Student: The target is the protein with UniProt accession A7UA95, represented by this sequence: ASLSLLSISDLVPDLQFIFFWMSNAIEILYFIQQKSPAYMQTIELMDDKAGSKESLLSATISANEEAMTILEEVIMYTFQQCVYYITKTLYVVLPGLLDCNPFGTEPSSEQCRRAAGVCVCAVCVMPEAVRRVVSVFQTTSDLLQQYQVHSEIQSQMFAYLFFFTNVSLFNQLIDKGPARGWFQRSRVLQIQASVKILLDWAKGAGHNHLAQKFFAKFCSTVTILASPPQQLSQMSWKALCAEHPSLKPVQLHRILTQYQLMAELGPLPIWQPSSEDEAYIYRTVDLLESFENH

The starting minibinder is: SPELRELAKEAAEILREAIELAEKLGDPELFRELLLAIAELIRLAVELKRKGDPEILKRVKELIEKLREELEKARELLEK

Folding the sequences together gives this model.
């Protein structure tokens, strides 16, 4: 499929429509929640000699509940649709983070070259693959702000986008990494640098806490793989589990196995799983993550 | 589609006006009637995007016209 068909810019009109109605539904839901007590009290204070007051009150309660149910369903559906369109684009662009070389992108500016190889202008040297990923996040942020979507909904959306990014990159690294050479040390350092660009975006956008929480598994994986052998070989299995709680035993075991192959290390006694974890390091059903997280 | 965009613009104008009138009038019965119509309009607008069904389009147009009639009645009440 053409990458242009999955560009976030091609989806903006659809996203604008969905965000517009989601925002309207949220605002009207809030309006109902804030005004209903006052309207109920108005009915309660009415002079009612014919008994119609209780019928009006009952109808008003029923209408409020029905309207709120409809709006909540719309909000949930529109949220899911936004996530669907955005993650469809993310799915296509995320693998590029694993193959790009952020150190090899040359700025056109002679100023960066003449700084004797010390280039601190990350924006000017952002690789195309990283730019495509950041563009998805930035466009999402811009649309949420444009439509003044409630901050809690914004947080939930970015939480899911970081979760999706985490699962997608982790699964591809584990599943395809051996064949693609992604466990080679020079490649891991390149991946680490690319991830840092995305994390810097998240920090600048005010989403650092969401990235720390929902992007943790992939980041832990890259941290372990990027560690120098002398440093990592001094860490026991128990210490690694404590430092990287986002990793399941089967996942940590696989990462250490790939590290041993890359570093040409034999089995290390210090990396033997604890007795509690030993039963779990071969559970292949737990190796890859599910995109359906509740 | 140009028709869907024009309908969304029309629906948004009606929603804005309905909220303003409901707030000004403070009438529980009018609030209840407008509330249900507003929620249904939002649901149908989203459903129309999802399915593209001409029957849903017809229902949206009919609902917009009903809302206009109710808003005109609400404006008359506000003037009294």
């Amino acid at each position: 499929a053409s990458l242009s068909l999955l560009s976030i810019s091609d989806l903006v009109p659809d996203l604008q429509f969905i965000f517009f109605w989601m925002s309207n539904a949220i605002e009207i839901l809030y309006f109902i929640q804030q005004k209903s007590p006052a309207y109920m009290q108005t009915i309660e204070l009415m002079d009612d000699k014919a008994g119609s007051k209780e019928s009006l009150l009952s109808a008003t309660i029923s209408a409020n509940e029905e309207a709120m149910t409809i709006l909540e369903e719309v909000i949930m559906y529109t949220f899911q649709q936004c996530v669907y369109y955005i993650t469809k684009t993310l799915y296509v662009v995320l693998p590029g983070l694993l193959d790009c070389n952020p150190f090899g992108t040359e700025p056109s500016s002679e100023q960066c070259r003449r700084a004797a190889g010390v280039c601190v202008c990350a924006v000017c040297v952002m690789p195309e693959a990283v730019r495509r990923v950041v563009s998805v996040f930035q466009t999402t942020s811009d649309l949420l702000q444009q439509y003044q979507v409630h901050s809690e909904i914004q947080s939930q959306m970015f939480a899911y986008l970081f979760f999706f990014t985490n699962v997608s990159l982790f699964n591809q690294l584990i599943d395809k990494g051996p064949a693609r050479g992604w466990f080679q040390r020079s490649r891991v350092l390149q991946i680490q640098a690319s991830v840092k660009i995305l994390l810097d975006w998240a920090k600048g956008a005010g989403h650092n806490h969401l990235a720390q929480k929902f992007f943790a598994k992939f980041c832990s994986t890259v941290t372990i793989l990027a560690s120098p052998p002398q440093q990592l070989s001094q860490m026991s299995w128990k210490a690694l589990c404590a430092e990287h709680p986002s990793l399941k035993p089967v996942q940590l075991h696989r990462i250490l196995t790939q590290y041993q192959l890359m570093a040409e290390l034999g089995p290390l006694p210090i990396w033997q799983p604890s007795s509690e974890d030993e039963a779990y390091i071969y559970r292949t059903v737990d190796l890859l993550e599910s995109f359906e997280n509740h | 589609s140009p028709e869907l965009r024009e309908l969304a613009k029309e629906a948004a104008e009606i929603l804005r006006e309905a909220i303003e009138l409901a707030e000004k009038l403070g009438d529980p019965e009018l609030f209840r009637e407008l509330l249900l119509a507003i929620a249904e309009l939002i649901r149908l607008a989203v459903e129309l995007k999802r399915k593209g069904d001409p029957e849903i389009l017809k229902r949206v147009k009919e609902l917009i016209e009903k809302l206009r009639e109710e808003l005109e009645k609400a404006r008359e009440l506000l003037e009294k």

Tutor: All structures and binding effects here are computed predictions, not experimental measurements.

Student: What does the first trial, P28H, do?

Tutor: Binder P28, in helix 2, rests against target T42 and I43. With histidine, predicted affinity is lower. The binder cannot be placed reliably, so its new contacts are unknown, but the larger ring may fit poorly where compact proline sits. Proline stays.

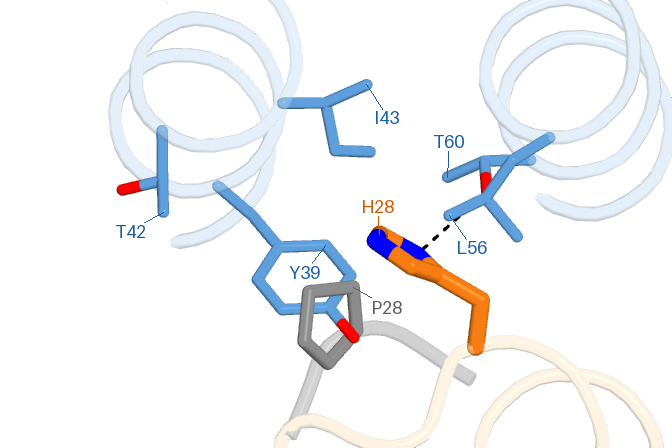
P28H near target T42 and I43, with the old side chain gray, the new one orange and target residues blue. Here and below, any dashes link polar atoms that lie close in one sampled model; the text counts only contacts that most of the models share.

Student: What about A8L with E47W?

Tutor: Binder A8, in helix 1, grazes target F20 and W21, while E47, in helix 2, has no lasting contact. The pair is predicted to weaken binding and is dropped. No dependable binding arrangement emerges, and neither substitution can be blamed individually.

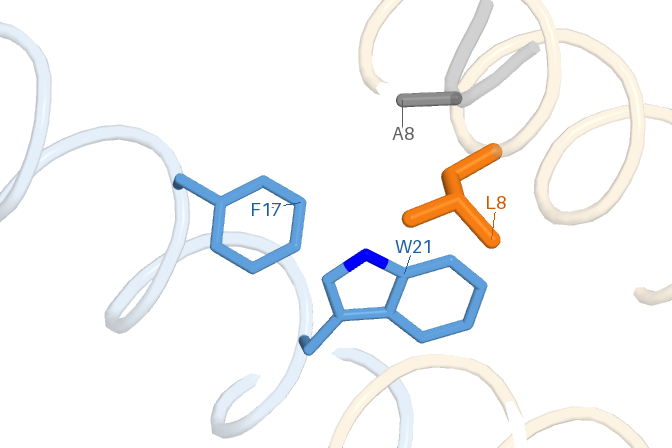
A8L beside target F17 and W21.

Student: And A8L with F31Y and V46I?

Tutor: Besides A8, this changes two helix 2 residues: binder F31 touches the target's own F31 and Y39, and V46 touches target W21, Y77 and T78. The trio comes out behind in the prediction. Its placement is too uncertain to show why, and the starting design stands.

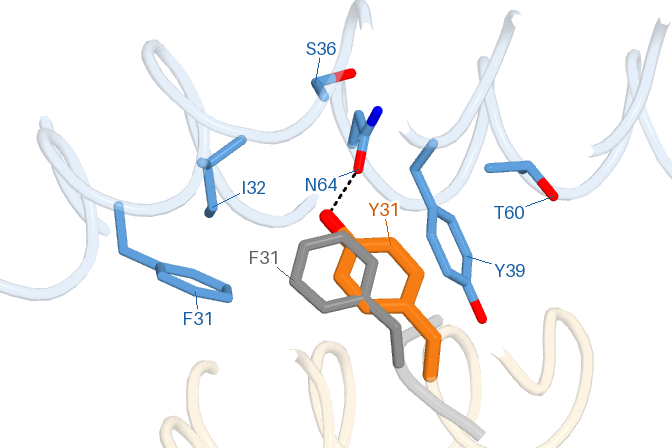
Binder F31Y among target F31, Y39, T60 and N64.

Student: What happens with E40K?

Tutor: Binder E40, in helix 2, only brushes target I70. Predicted affinity is about unchanged. Lysine lightly touches target E66 and I70, perhaps too peripherally for the charge reversal to matter. It is not kept.

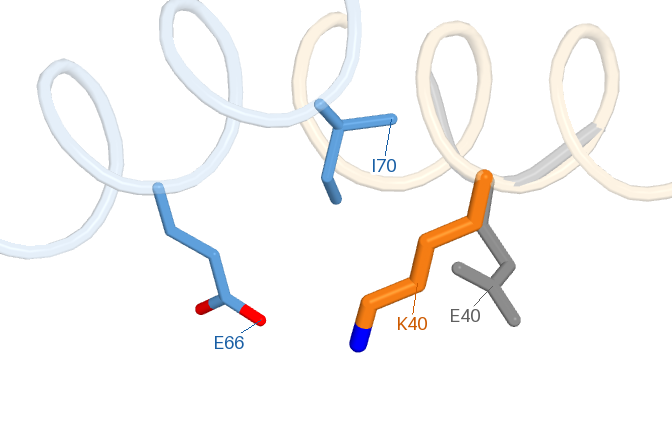
E40K near target E66 and I70.

Student: How does F31Y fare alone?

Tutor: This adds a hydroxyl to the binder ring lying against target F31 and Y39. The result is a large predicted gain, making this the best design so far. Tyrosine sits against target Y39 and T60 and hydrogen-bonds to N64. Nearby, the backbone hydrogen bond to target Y39 shifts from binder A22 to D27. A ring with a polar tip plausibly suits this partly aromatic, partly polar patch. The earlier trio thus concealed a useful substitution.

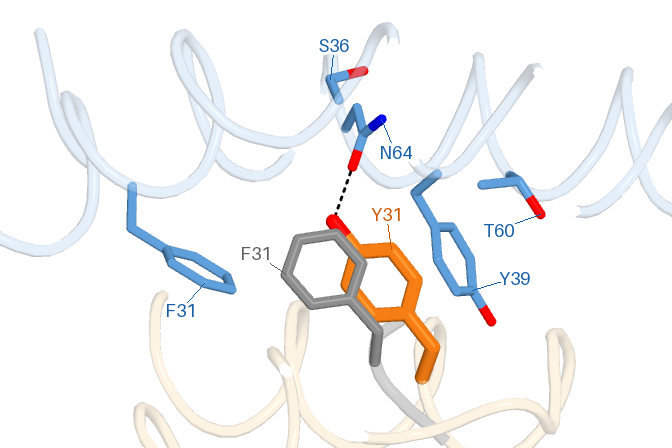
Binder F31Y with target Y39, T60 and N64.

Student: What if E40K and K49R are added to that?

Tutor: Binder E40 skims target I70, while K49, in helix 2, forms a salt bridge with target D14 and leans on F17. Together the substitutions are predicted to diminish binding, so both are discarded. Arginine keeps those partners, reaches target I18 and hydrogen-bonds to Y85, while K40 remains peripheral. However, binder Y31 loses target T60 and binder I42 loses target L71, which may outweigh the additions.

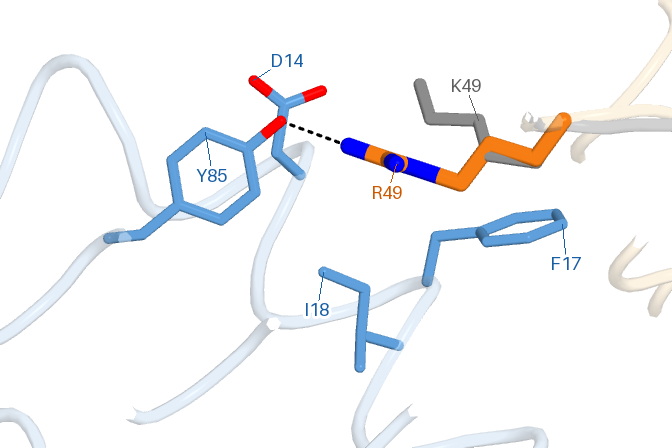
K49R among target D14, F17, I18 and Y85.

Student: What does E70I do?

Tutor: Binder E70, in helix 3, has no persistent contact with the target. Isoleucine is predicted to strengthen binding and is carried forward. It makes no persistent contact either, so contacts do not explain the gain; an effect on the binder's own fold is possible. Binder Y31 loses its hydrogen bond to target N64, suggesting that this bond is not essential.

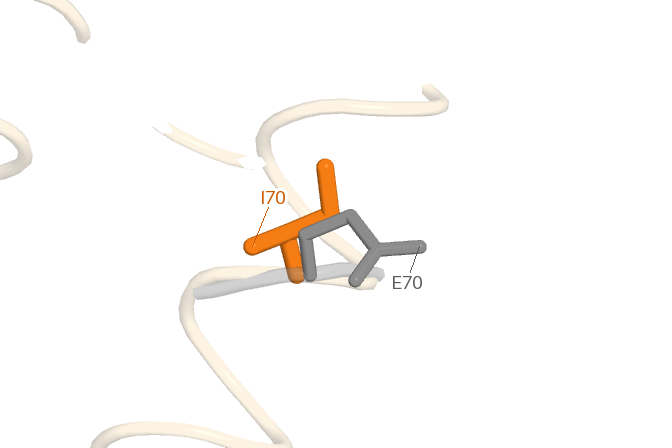
E70I, with no target residue close enough to be drawn.

Student: And K49R with K66E?

Tutor: Binder K49 engages target D14 and F17, whereas K66, in helix 3, has no regular target partner. There is a slight predicted loss against the best design so far, and neither is kept. Arginine retains both partners and E66 gains none. Binder I42 loses target I28, a possible cost that cannot be assigned to either substitution.

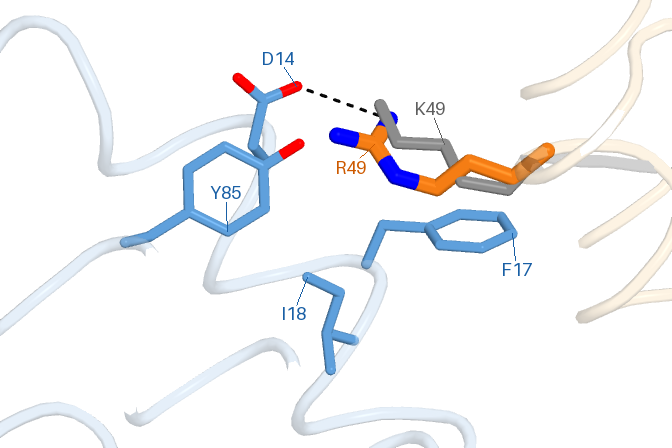
K49R near target D14 and F17.

Student: What about K49R by itself?

Tutor: It replaces the same lysine beside target D14 and F17, and predicted affinity stays about level. Arginine preserves the salt bridge and adds a hydrogen bond to target Y85, but binder A39 and R43 lose target L71 and V74, respectively. Either positive residue seems adequate, and lysine remains.

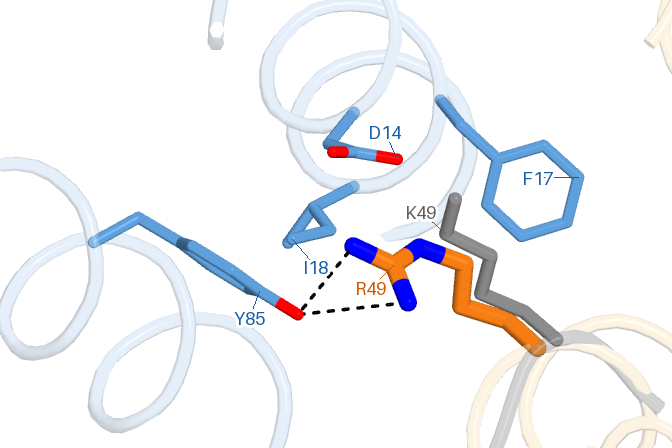
K49R alongside target D14, F17 and Y85.

Student: How does the trial combining L35Y, R43L and K49H go?

Tutor: All three lie in helix 2. Binder L35 contacts target I32, N64 and A67, R43 lies along target I70 and V74, and K49 pairs with target D14. Predicted affinity is far lower, and the set is rejected. There is no trustworthy arrangement to inspect. Tyrosine might crowd the leucine's site, and mostly neutral histidine might forfeit the salt bridge, but the three effects cannot be separated.

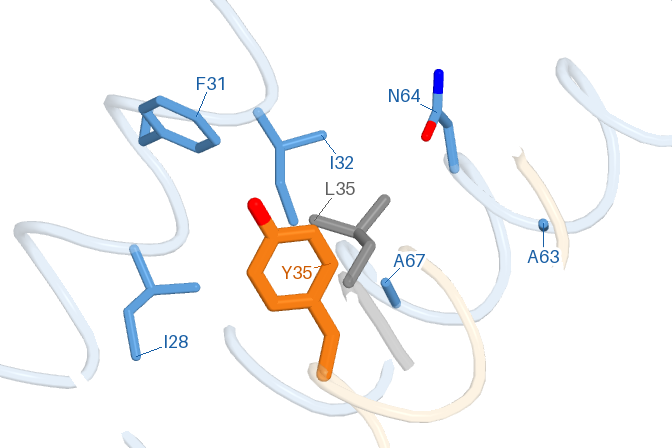
L35Y among target I32, N64 and A67.

Student: And V46I alone?

Tutor: Binder V46 nestles against target W21, Y77 and T78. Isoleucine comes out behind in the prediction, so valine stays. It touches the same three residues, but binder I42, a helical turn away, loses target I28 and L71. The extra carbon may disturb the neighboring fit.

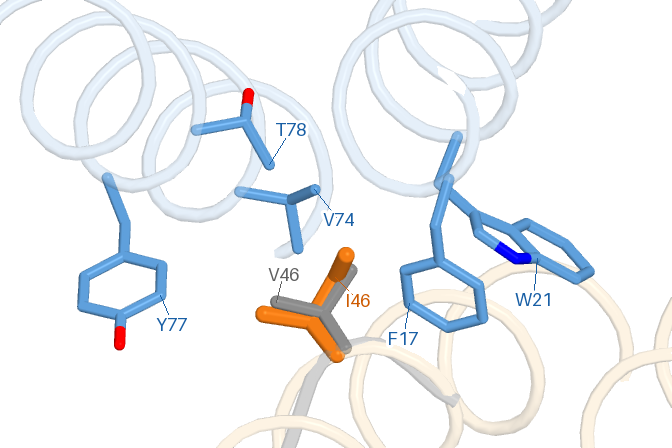
V46I beside target W21, Y77 and T78.

Student: What does A8L do alone?

Tutor: In the best design so far, binder A8 touches target W21. Leucine is predicted to boost binding and is retained. It reaches target F17, while binder A12 gains target W21 and binder L15 gains target N24. The longer hydrophobic side chain probably covers this aromatic patch better. Its earlier losses may reflect the accompanying substitutions or the different parent design.

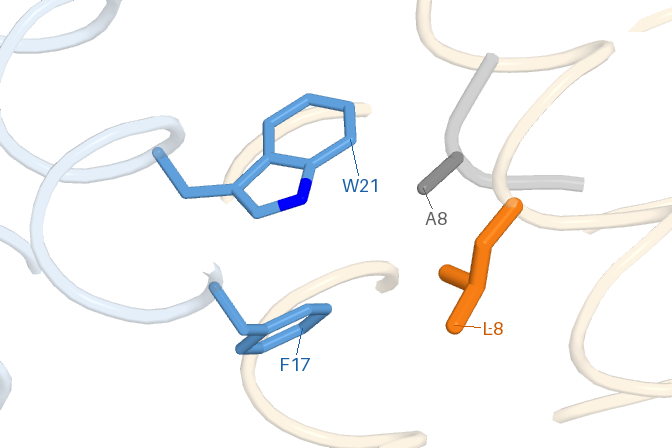
A8L with target F17 and W21.

Student: What about A45Q?

Tutor: Binder A45, in helix 2, faces target W21. Glutamine brings a large predicted loss and is not adopted. It still touches that tryptophan, but binder A12 no longer does, and binder Y31 loses target F31. A longer, polar side chain probably fits this close hydrophobic spot poorly.

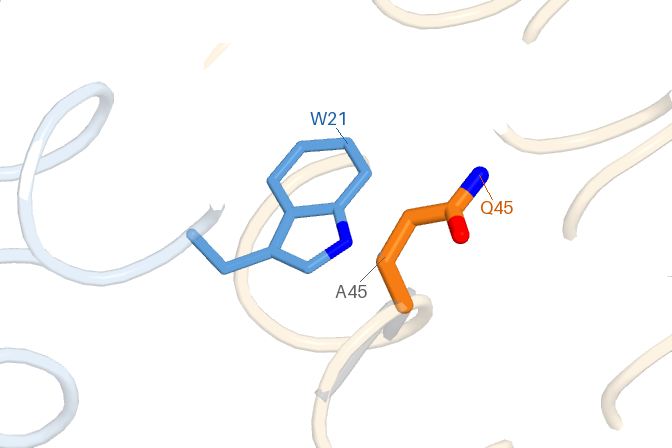
A45Q next to target W21.

Student: And L25V with I42L?

Tutor: Binder L25, in a loop, hydrogen-bonds through its backbone to target Y39. Binder I42, in helix 2, contacts target W21, N24, A25, I28 and V74. The pair is predicted to weaken binding and is set aside. Valine preserves the backbone bond, while L42 gains target L71 but loses W21 and I28. Altered branching at position 42 may be responsible, though L25V could contribute.

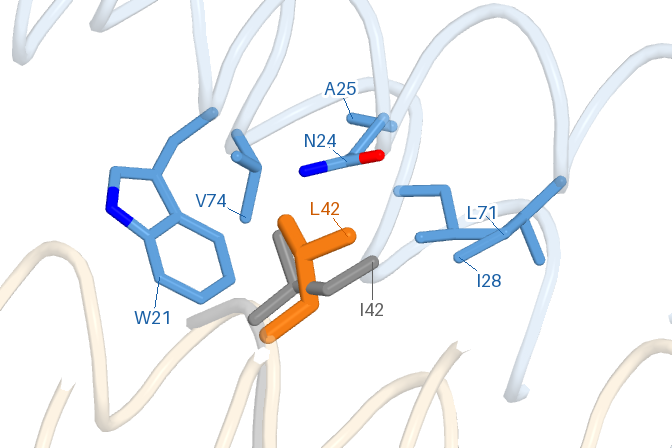
I42L among target W21, N24, A25, I28, L71 and V74.

Student: Which design is best overall?

Tutor: The one carrying A8L, F31Y and E70I, with predicted affinity far higher than at the start and a confidently modelled interface: SPELRELLKEAAEILREAIELAEKLGDPELYRELLLAIAELIRLAVELKRKGDPEILKRVKELIEKLREILEKARELLEK

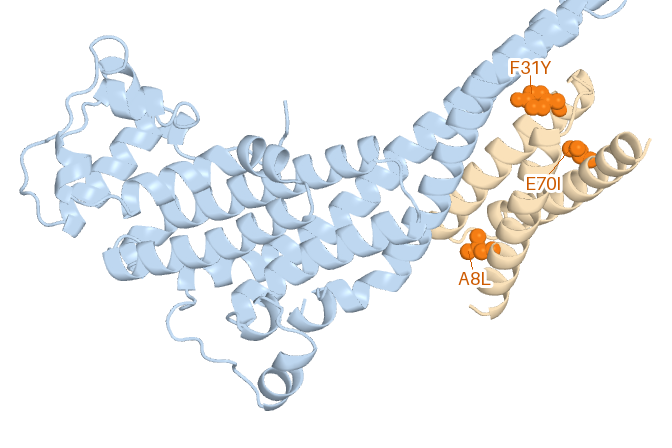
The final complex, with the target pale blue, the binder pale orange, and A8L, F31Y and E70I as orange spheres.

Student: What does this target want from a binder?

Tutor: The predictions favor a closely fitted, largely hydrophobic face on helices 1 and 2. The clearest preferences are tyrosine at binder position 31, against target Y39, and leucine at 8, reaching target F17. Around target W21, they favor small alanine at binder position 45, valine at 46 and, less certainly, isoleucine at 42. Binder L35, L36 and A39 cover the area around target A67, while lysine or arginine at 49 pairs with target D14. Away from the interface, isoleucine is favored at binder position 70.

The predictions argue against histidine at binder position 28, extra bulk at 46 and especially glutamine at 45. They also disfavor L35Y, R43L and K49H together, though the individual roles remain unknown.